# Shaping a nanobody against the YicR MPN domain

The target is the MPN domain of YicR, a UPF0758 family protein from Escherichia coli O9:H4. The site lies mainly on two helical stretches that mix positively charged and hydrophobic side chains.

Target sequence: PLLSPEMTREFLQSQLTGEEREIFMVIFLDSQHRVITHSRLFSGTLNHVEVHPREIIREAIKINASALILAHNHPSGCAEPSKADKLITERIIKSCQFMDLRVLDHIVIGRGEYVSFAERGWI

Starting nanobody, 117 residues: QLQLVESGGGLVQAGGSMRLSCAASGFSEDILVGWHRQAPGKQRELVAKIFEDLTRYDDSVKGRFTISRDNTKNTVYLQMNSLKVEDTAVYYCAALDLSSDDDDSYWGQGTQVTVSS

The two are predicted to dock like this:
Amino acid sequence: PLLSPEMTREFLQSQLTGEEREIFMVIFLDSQHRVITHSRLFSGTLNHVEVHPREIIREAIKINASALILAHNHPSGCAEPSKADKLITERIIKSCQFMDLRVLDHIVIGRGEYVSFAERGWI
Amino acid sequence: QLQLVESGGGLVQAGGSMRLSCAASGFSEDILVGWHRQAPGKQRELVAKIFEDLTRYDDSVKGRFTISRDNTKNTVYLQMNSLKVEDTAVYYCAALDLSSDDDDSYWGQGTQVTVSS
Repeated sequence: PLLSPEMTREFLQSQLTGEEREIFMVIFLDSQHRVITHSRLFSGTLNHVEVHPREIIREAIKINASALILAHNHPSGCAEPSKADKLITERIIKSCQFMDLRVLDHIVIGRGEYVSFAERGWI
Repeated sequence: QLQLVESGGGLVQAGGSMRLSCAASGFSEDILVGWHRQAPGKQRELVAKIFEDLTRYDDSVKGRFTISRDNTKNTVYLQMNSLKVEDTAVYYCAALDLSSDDDDSYWGQGTQVTVSS
């Protein structure tokens, strides 16, 4: 089924709120933007997670995804993206464009708050 | 630095077949390769991609085009069958090195495919 932005946020909050470490998740979507699956691809520390675009792209090709929604949490509770969050997002987008994978949003989950790159106009 | 050289393009009648080749200076299992095409006045579009043994195709070419690679020759092929006039375009081989944190991409020079009626 298709995800609404509100359903997506609520799902991500349910998955990521309260995590003690930064977790990087990807929701994989088909060409009609229906959810194929989701995956917790990377796990890090209290304030850092190492993200590898190759693993995101590898998984997307394996399952024949056409679009992605990226997400991660900040255990601190503050949802504002760091400079590093913005840079890795740009790298993922560029790599995905090469292979016709669309990054629809990157959602950062804090405590009682979130930031959507799409709502900010960054995507 | 990965170098890509396309070959195999030319003129072919509708209904015919043609094989494009993309020779690389070196392929590893972490290299994702795609064939793109650009018709005059149109946006460049990806028509086929290959990573390891996984292949994916645009719907417009599915069942007619086959992408494959020969790692012993560092070459990726695009076999194009049942060609249509709308397949006329410049075809580009492109590669993404997934082993690099920079996710560098590389493009060939392009080869013209012209399908006549």

Every structure and binding verdict here comes from computation rather than experiment. Numbering runs sequentially along each chain, without an antibody scheme. A script makes each mutant from the running best, and residues belong to the binder unless marked as the target's.

## The hydrophobic patch and its neighbors

Problem: Ser105, in the CDR3 loop, rests against target Phe98. Would S105F improve our hit?

Solution: No, the predicted change is lateral. Phe105 reaches target Phe98 and Met99, but binder Leu96 loses its contact with that phenylalanine, so one hydrophobic contact may simply replace another.

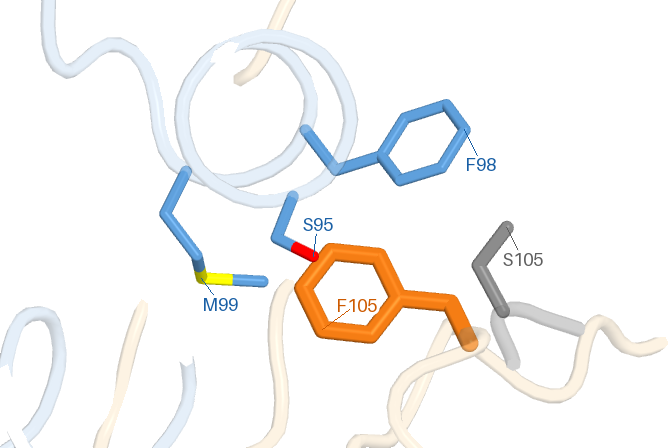
S105F, with the old side chain in gray, the new one in orange, and target Ser95, Phe98 and Met99 in blue. Here and below, any dashes link polar atoms that lie close in one sampled model; a bond that most other predictions lack is treated as absent in the text.

Problem: Asp30 forms a salt bridge with target Arg54, while Leu32 and Ser105 touch target Met99 and Phe98, respectively. With D30S+L32K+S105T, would the binder hold more firmly?

Solution: No, it is predicted to hold far less firmly, and no reliable bound arrangement emerges. Removing an acid near arginine and putting lysine against a hydrophobic patch are both plausible causes.

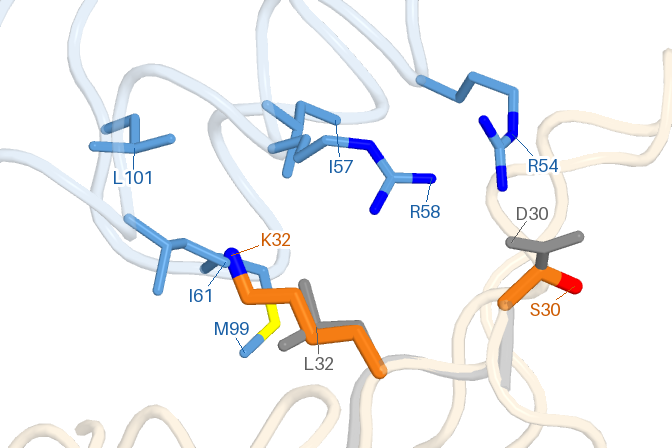
L32K and D30S laid onto the earlier pose, near target Arg54, Ile57 and Met99.

Problem: Besides those Asp30 and Leu32 contacts, Leu96 lies against target Ser95 and Phe98. Does D30Y+L32V+L96V hold on as well as before?

Solution: No, its modelled hold is weaker. Tyr30 touches target Arg54 without a salt bridge, Val32 keeps target Met99, and Val96 loses target Ser95. Lost charge pairing and shorter side chains may both contribute.

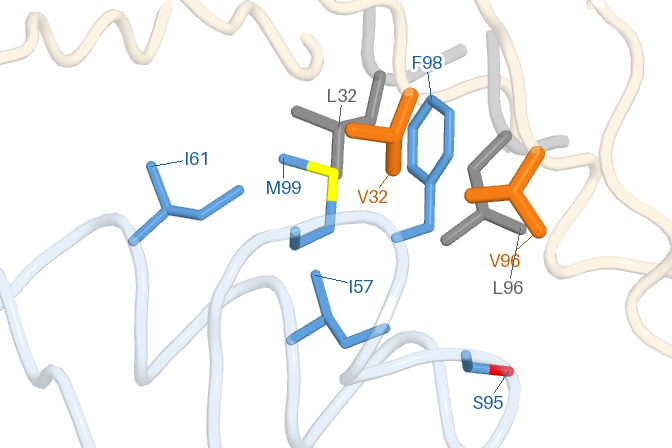
L32V and L96V beside target Ser95, Phe98 and Met99.

## CDR2 along the first helix

Problem: Phe51 leans on target Arg58 and Ile61, while CDR3's Asp101 and Asp102 graze target Arg91. If F51L+D101P+D102G were made, would binding suffer?

Solution: No, predicted binding holds steady. Leu51 keeps only target Arg58, Pro101 makes a backbone hydrogen bond to target Arg91, and Gly102 has no lasting contact. Gains and losses may cancel.

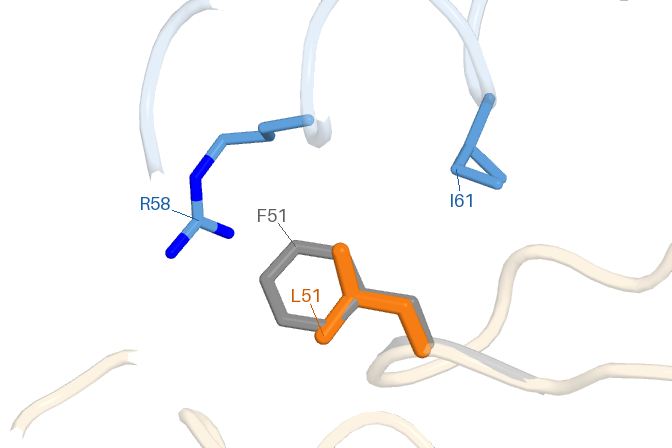
F51L beside target Arg58 and Ile61.

Problem: Arg56 hydrogen-bonds to target Asn64 and to the backbone of target Ile61 and Lys62. Would swapping the running best for R56G improve our hit?

Solution: Yes, it is a predicted improvement, and R56G is carried forward. Gly56 only brushes target Ile61. Elsewhere, Lys49 trades its hydrogen bond to target Met99 for contact with target Ile61, Leu54 reaches target Arg58, and Asp101 pairs with target Arg91. Removing a bulky, positive side chain near a positive surface may let the whole binder settle better.

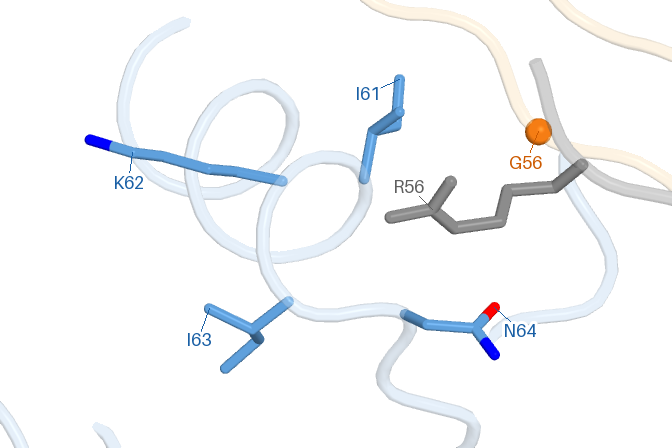
R56G beside target Ile61, Lys62 and Asn64.

Problem: Leu54 now sits against target Arg58, Ile61 and Lys62. Had the binder carried L54V, would it hold more firmly?

Solution: No, about as firmly as before, by prediction. Val54 keeps all three contacts, Lys49 regains its hydrogen bond, and Asp53 pairs with target Arg58. A smaller aliphatic side chain seems sufficient here.

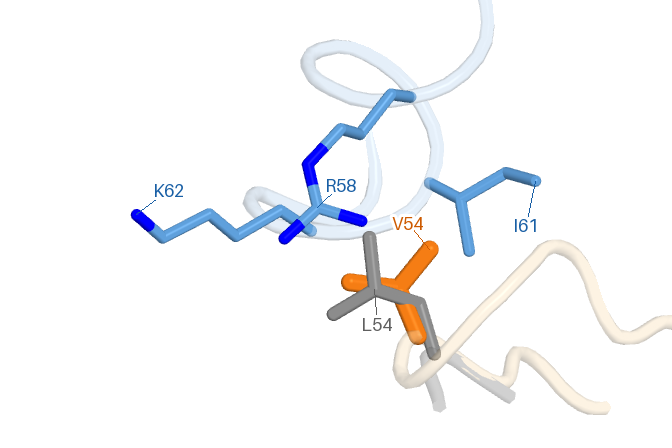
L54V beside target Arg58, Ile61 and Lys62.

Problem: Near Leu54, Glu52 forms salt bridges with target Arg54 and Arg58, and CDR3's Leu98 touches target Arg54 and Ile57. Does E52Q+L54F+L98M still hold on as well?

Solution: No, it is predicted to hold far less well. Gln52 loses both bridges and Phe54 loses target Arg58, while Met98 keeps the same partners. Lost charge combined with an awkward aromatic ring could explain this, but no mutation is isolated.

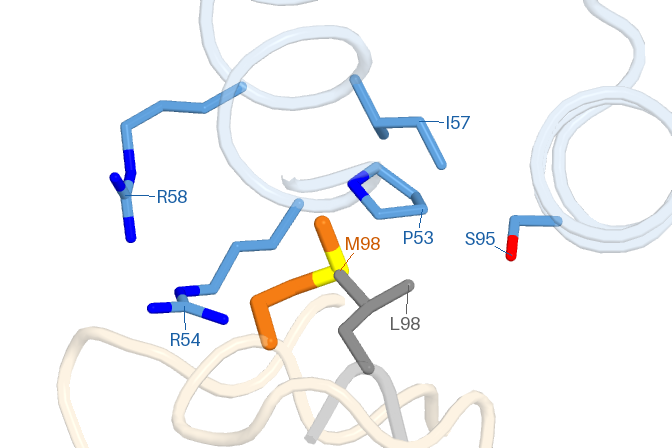
L98M near target Arg54, Ile57 and Arg58.

## Facing the arginines of both helices

Problem: Glu52 bridges its two target arginines, while target Arg91 meets Ser100's backbone and Asp101's charge. If E52S+S100E+D101W were made, would binding suffer?

Solution: Yes, predicted binding suffers. Ser52 scarcely reaches target Arg58, Glu100 keeps the backbone hydrogen bond, and Trp101 lies against target Arg91. Giving up salt bridges on both helices at once may be the cost.

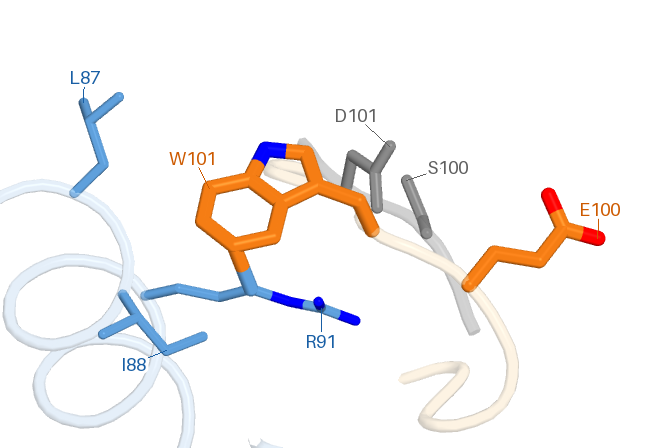
D101W and S100E near target Leu87, Ile88 and Arg91.

Problem: Phe51 now rests on target Arg54 and Arg58. Ala94 contacts target Phe98, which Ala95 grazes. Would F51E+A94L+A95N improve our hit?

Solution: No, it is a large predicted setback, with no dependable model of the complex. Glutamate may replace the ring's packing poorly, leucine may crowd target Phe98, or asparagine may disturb the base of CDR3.

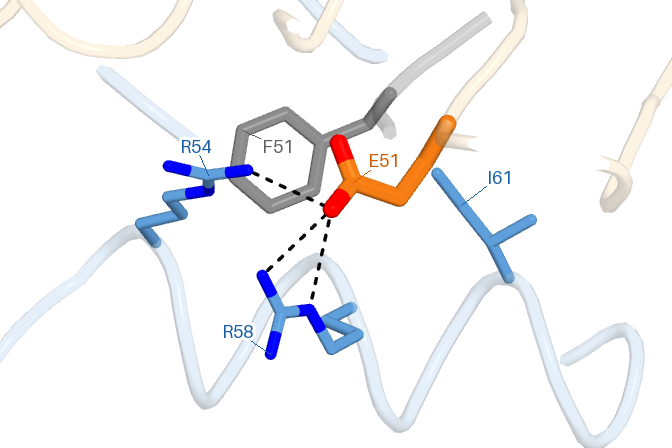
F51E with target Arg54, Arg58 and Ile61.

Problem: Asp101 forms a salt bridge with target Arg91. With D101E, would the binder hold more firmly?

Solution: No, the computed hold is about the same. The longer Glu101 hardly touches target Arg91, which suggests that this bridge alone contributes little.

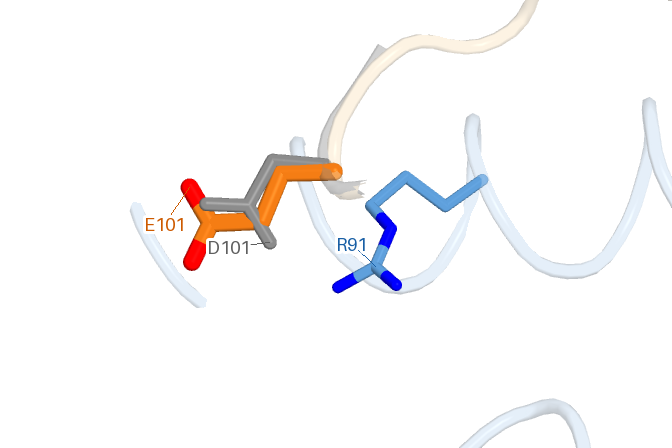
D101E beside target Arg91.

Problem: Ser99 has no steady partner, while Asp101 and Asp103 both pair with target Arg91. Does S99A+D101P+D103V hold on as well as before?

Solution: Yes, and even better by prediction, so it becomes the running best. Ala99 grazes target Arg91, Pro101's backbone hydrogen-bonds to it, and Val103 nestles against target Arg91 and Ser95. Glu29 also gains a backbone hydrogen bond to target Arg54. Proline may steady the loop while valine adds nonpolar contact, though the credit belongs to the set.

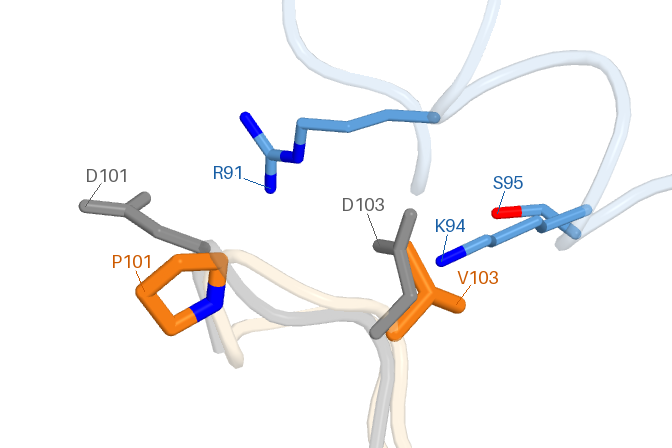
D103V and D101P near target Arg91, Lys94 and Ser95.

Problem: Glu52 bridges target Arg54 and Arg58, Leu54 lies along the same helix, and Ser105 now lacks a steady contact. If E52Q+L54V+S105E were made, would binding suffer?

Solution: No, it is expected to hold steady. Gln52 hydrogen-bonds to target Arg58, Val54 keeps its contacts, and Glu105 touches target Phe98, although Glu29 and Leu46 lose backbone hydrogen bonds. Glu52's charge appears dispensable in this setting, perhaps because a polar contact survives.

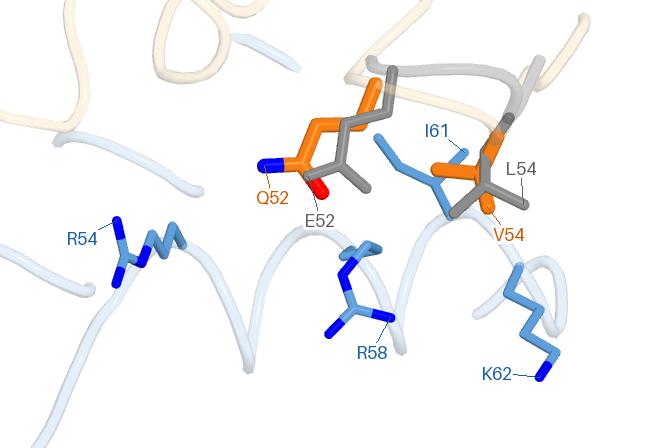
L54V and E52Q beside target Arg54, Arg58, Ile61 and Lys62.

Problem: Asp30 pairs with target Arg54, while Ala95 and Asp102 skim target Phe98 and Lys94, respectively. Would D30W+A95I+D102I improve our hit?

Solution: No, the predicted setback is large. Trp30 finds no stable partner, and both isoleucines remain marginal contacts. Target Arg54 also loses its bonds to binder Glu29 and Glu52. Disruption around that arginine is a likely cause, though the isoleucines may contribute.

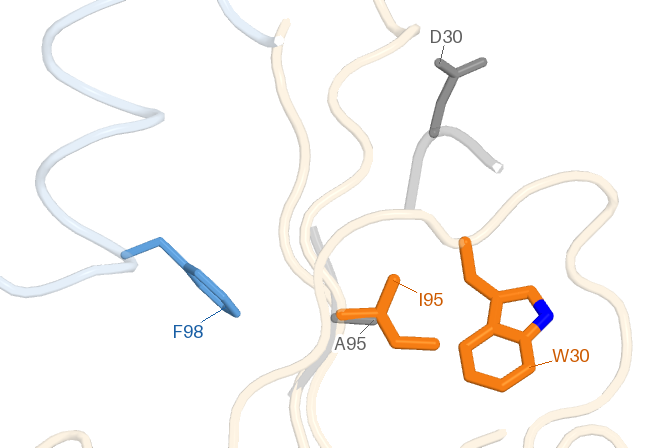
D30W and A95I with target Phe98, the old binder laid onto the new pose.

## Around the interface's three loops

Problem: Leu54 still touches target Arg58, Ile61 and Lys62. With the revised CDR3 in place, would L54V hold more firmly?

Solution: No, the predicted hold is about as firm. Val54 keeps its partners, Asp53 pairs with target Arg58, and Val103 reaches target Lys94, but Leu46 and Pro101 lose backbone hydrogen bonds. Leucine and valine again look interchangeable.

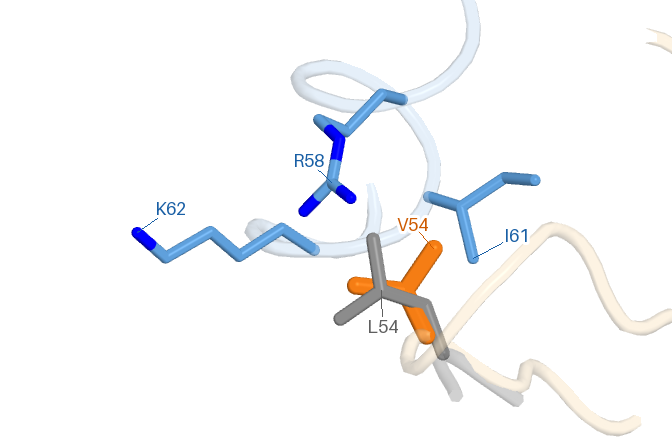
L54V against target Arg58, Ile61 and Lys62.

Problem: Asp102 only brushes target Lys94. Does D102Y still hold on as well?

Solution: Yes, just as well in the model. Tyr102 remains a glancing contact, Val103 gains target Lys94, and Pro101 loses its hydrogen bond. This side chain is probably too peripheral to matter much.

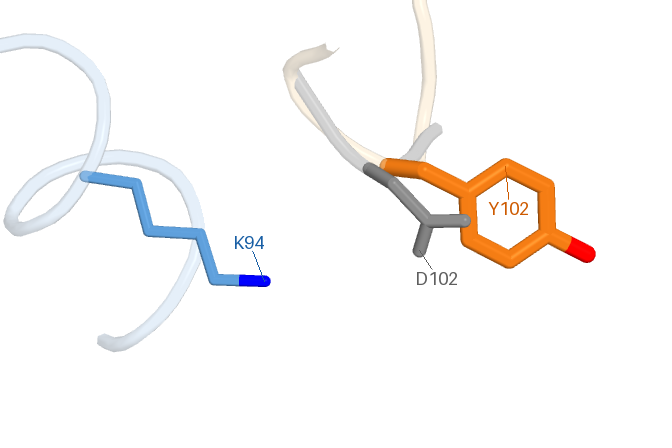
D102Y beside target Lys94.

Problem: Pro101 hydrogen-bonds through its backbone to target Arg91. If P101K were made, would binding suffer?

Solution: No, computed binding holds steady. Lys101 makes the same bond, which suggests that the backbone does the work and proline's rigidity is not essential.

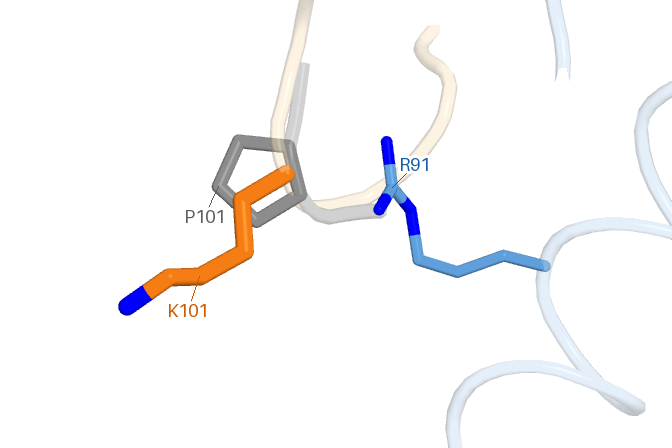
P101K beside target Arg91.

Problem: Glu29 in CDR1 makes a backbone hydrogen bond to target Arg54. Would E29D improve our hit?

Solution: No, it is a lateral change by prediction. Asp29 preserves both the bond and the charge, so side-chain length probably matters little.

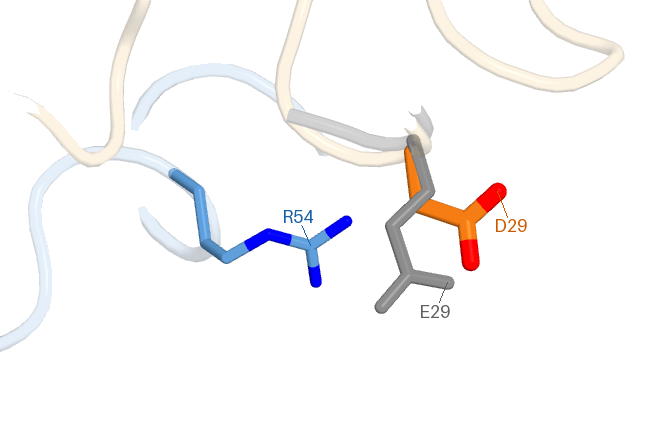
E29D beside target Arg54.

## The whole interface

The overall best design carries R56G+S99A+D101P+D103V. It is predicted to bind far better than the start, and its modelled interface is confident.

Final sequence: QLQLVESGGGLVQAGGSMRLSCAASGFSEDILVGWHRQAPGKQRELVAKIFEDLTGYDDSVKGRFTISRDNTKNTVYLQMNSLKVEDTAVYYCAALDLASPDVDSYWGQGTQVTVSS

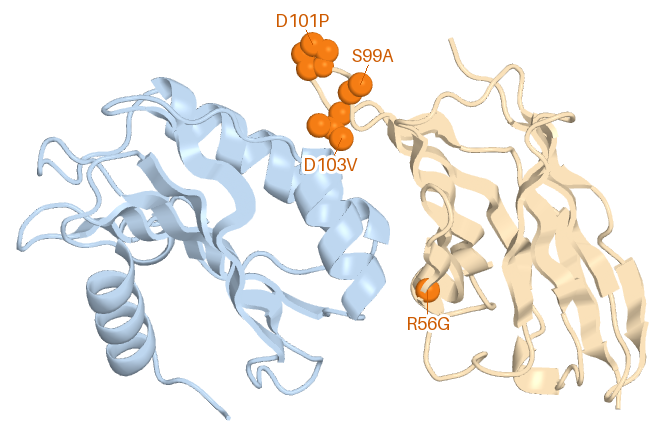
The final complex, with the target in pale blue, the binder in pale orange, and side chains that differ from the start as orange spheres.

On the first helix, the predictions favor charge pairing supported by nonpolar packing. Binder Asp30 faces target Arg54, and every mutant replacing it fares worse, although each also carries other mutations. Binder position 52 suits glutamate, or glutamine when it can hydrogen-bond to target Arg58. Phe51, Leu98 and a leucine or valine at position 54 cover the stretch from target Arg54 to Lys62. Glycine is favored over arginine at binder position 56, despite the hydrogen bonds given up.

On the second helix, the favored design covers target Phe98 and Met99 with binder Leu32, Leu46, Ala94 and Leu96. It meets target Arg91 with Val103 and the backbone of binder positions 100 and 101, while the side chains at 101 and 102 can vary considerably.

The predictions disfavor combinations that strip salt bridges from both helices, or that shorten, charge or crowd the side chains facing the hydrophobic patch. Large aromatic replacements bring no predicted gain in any mutant tried.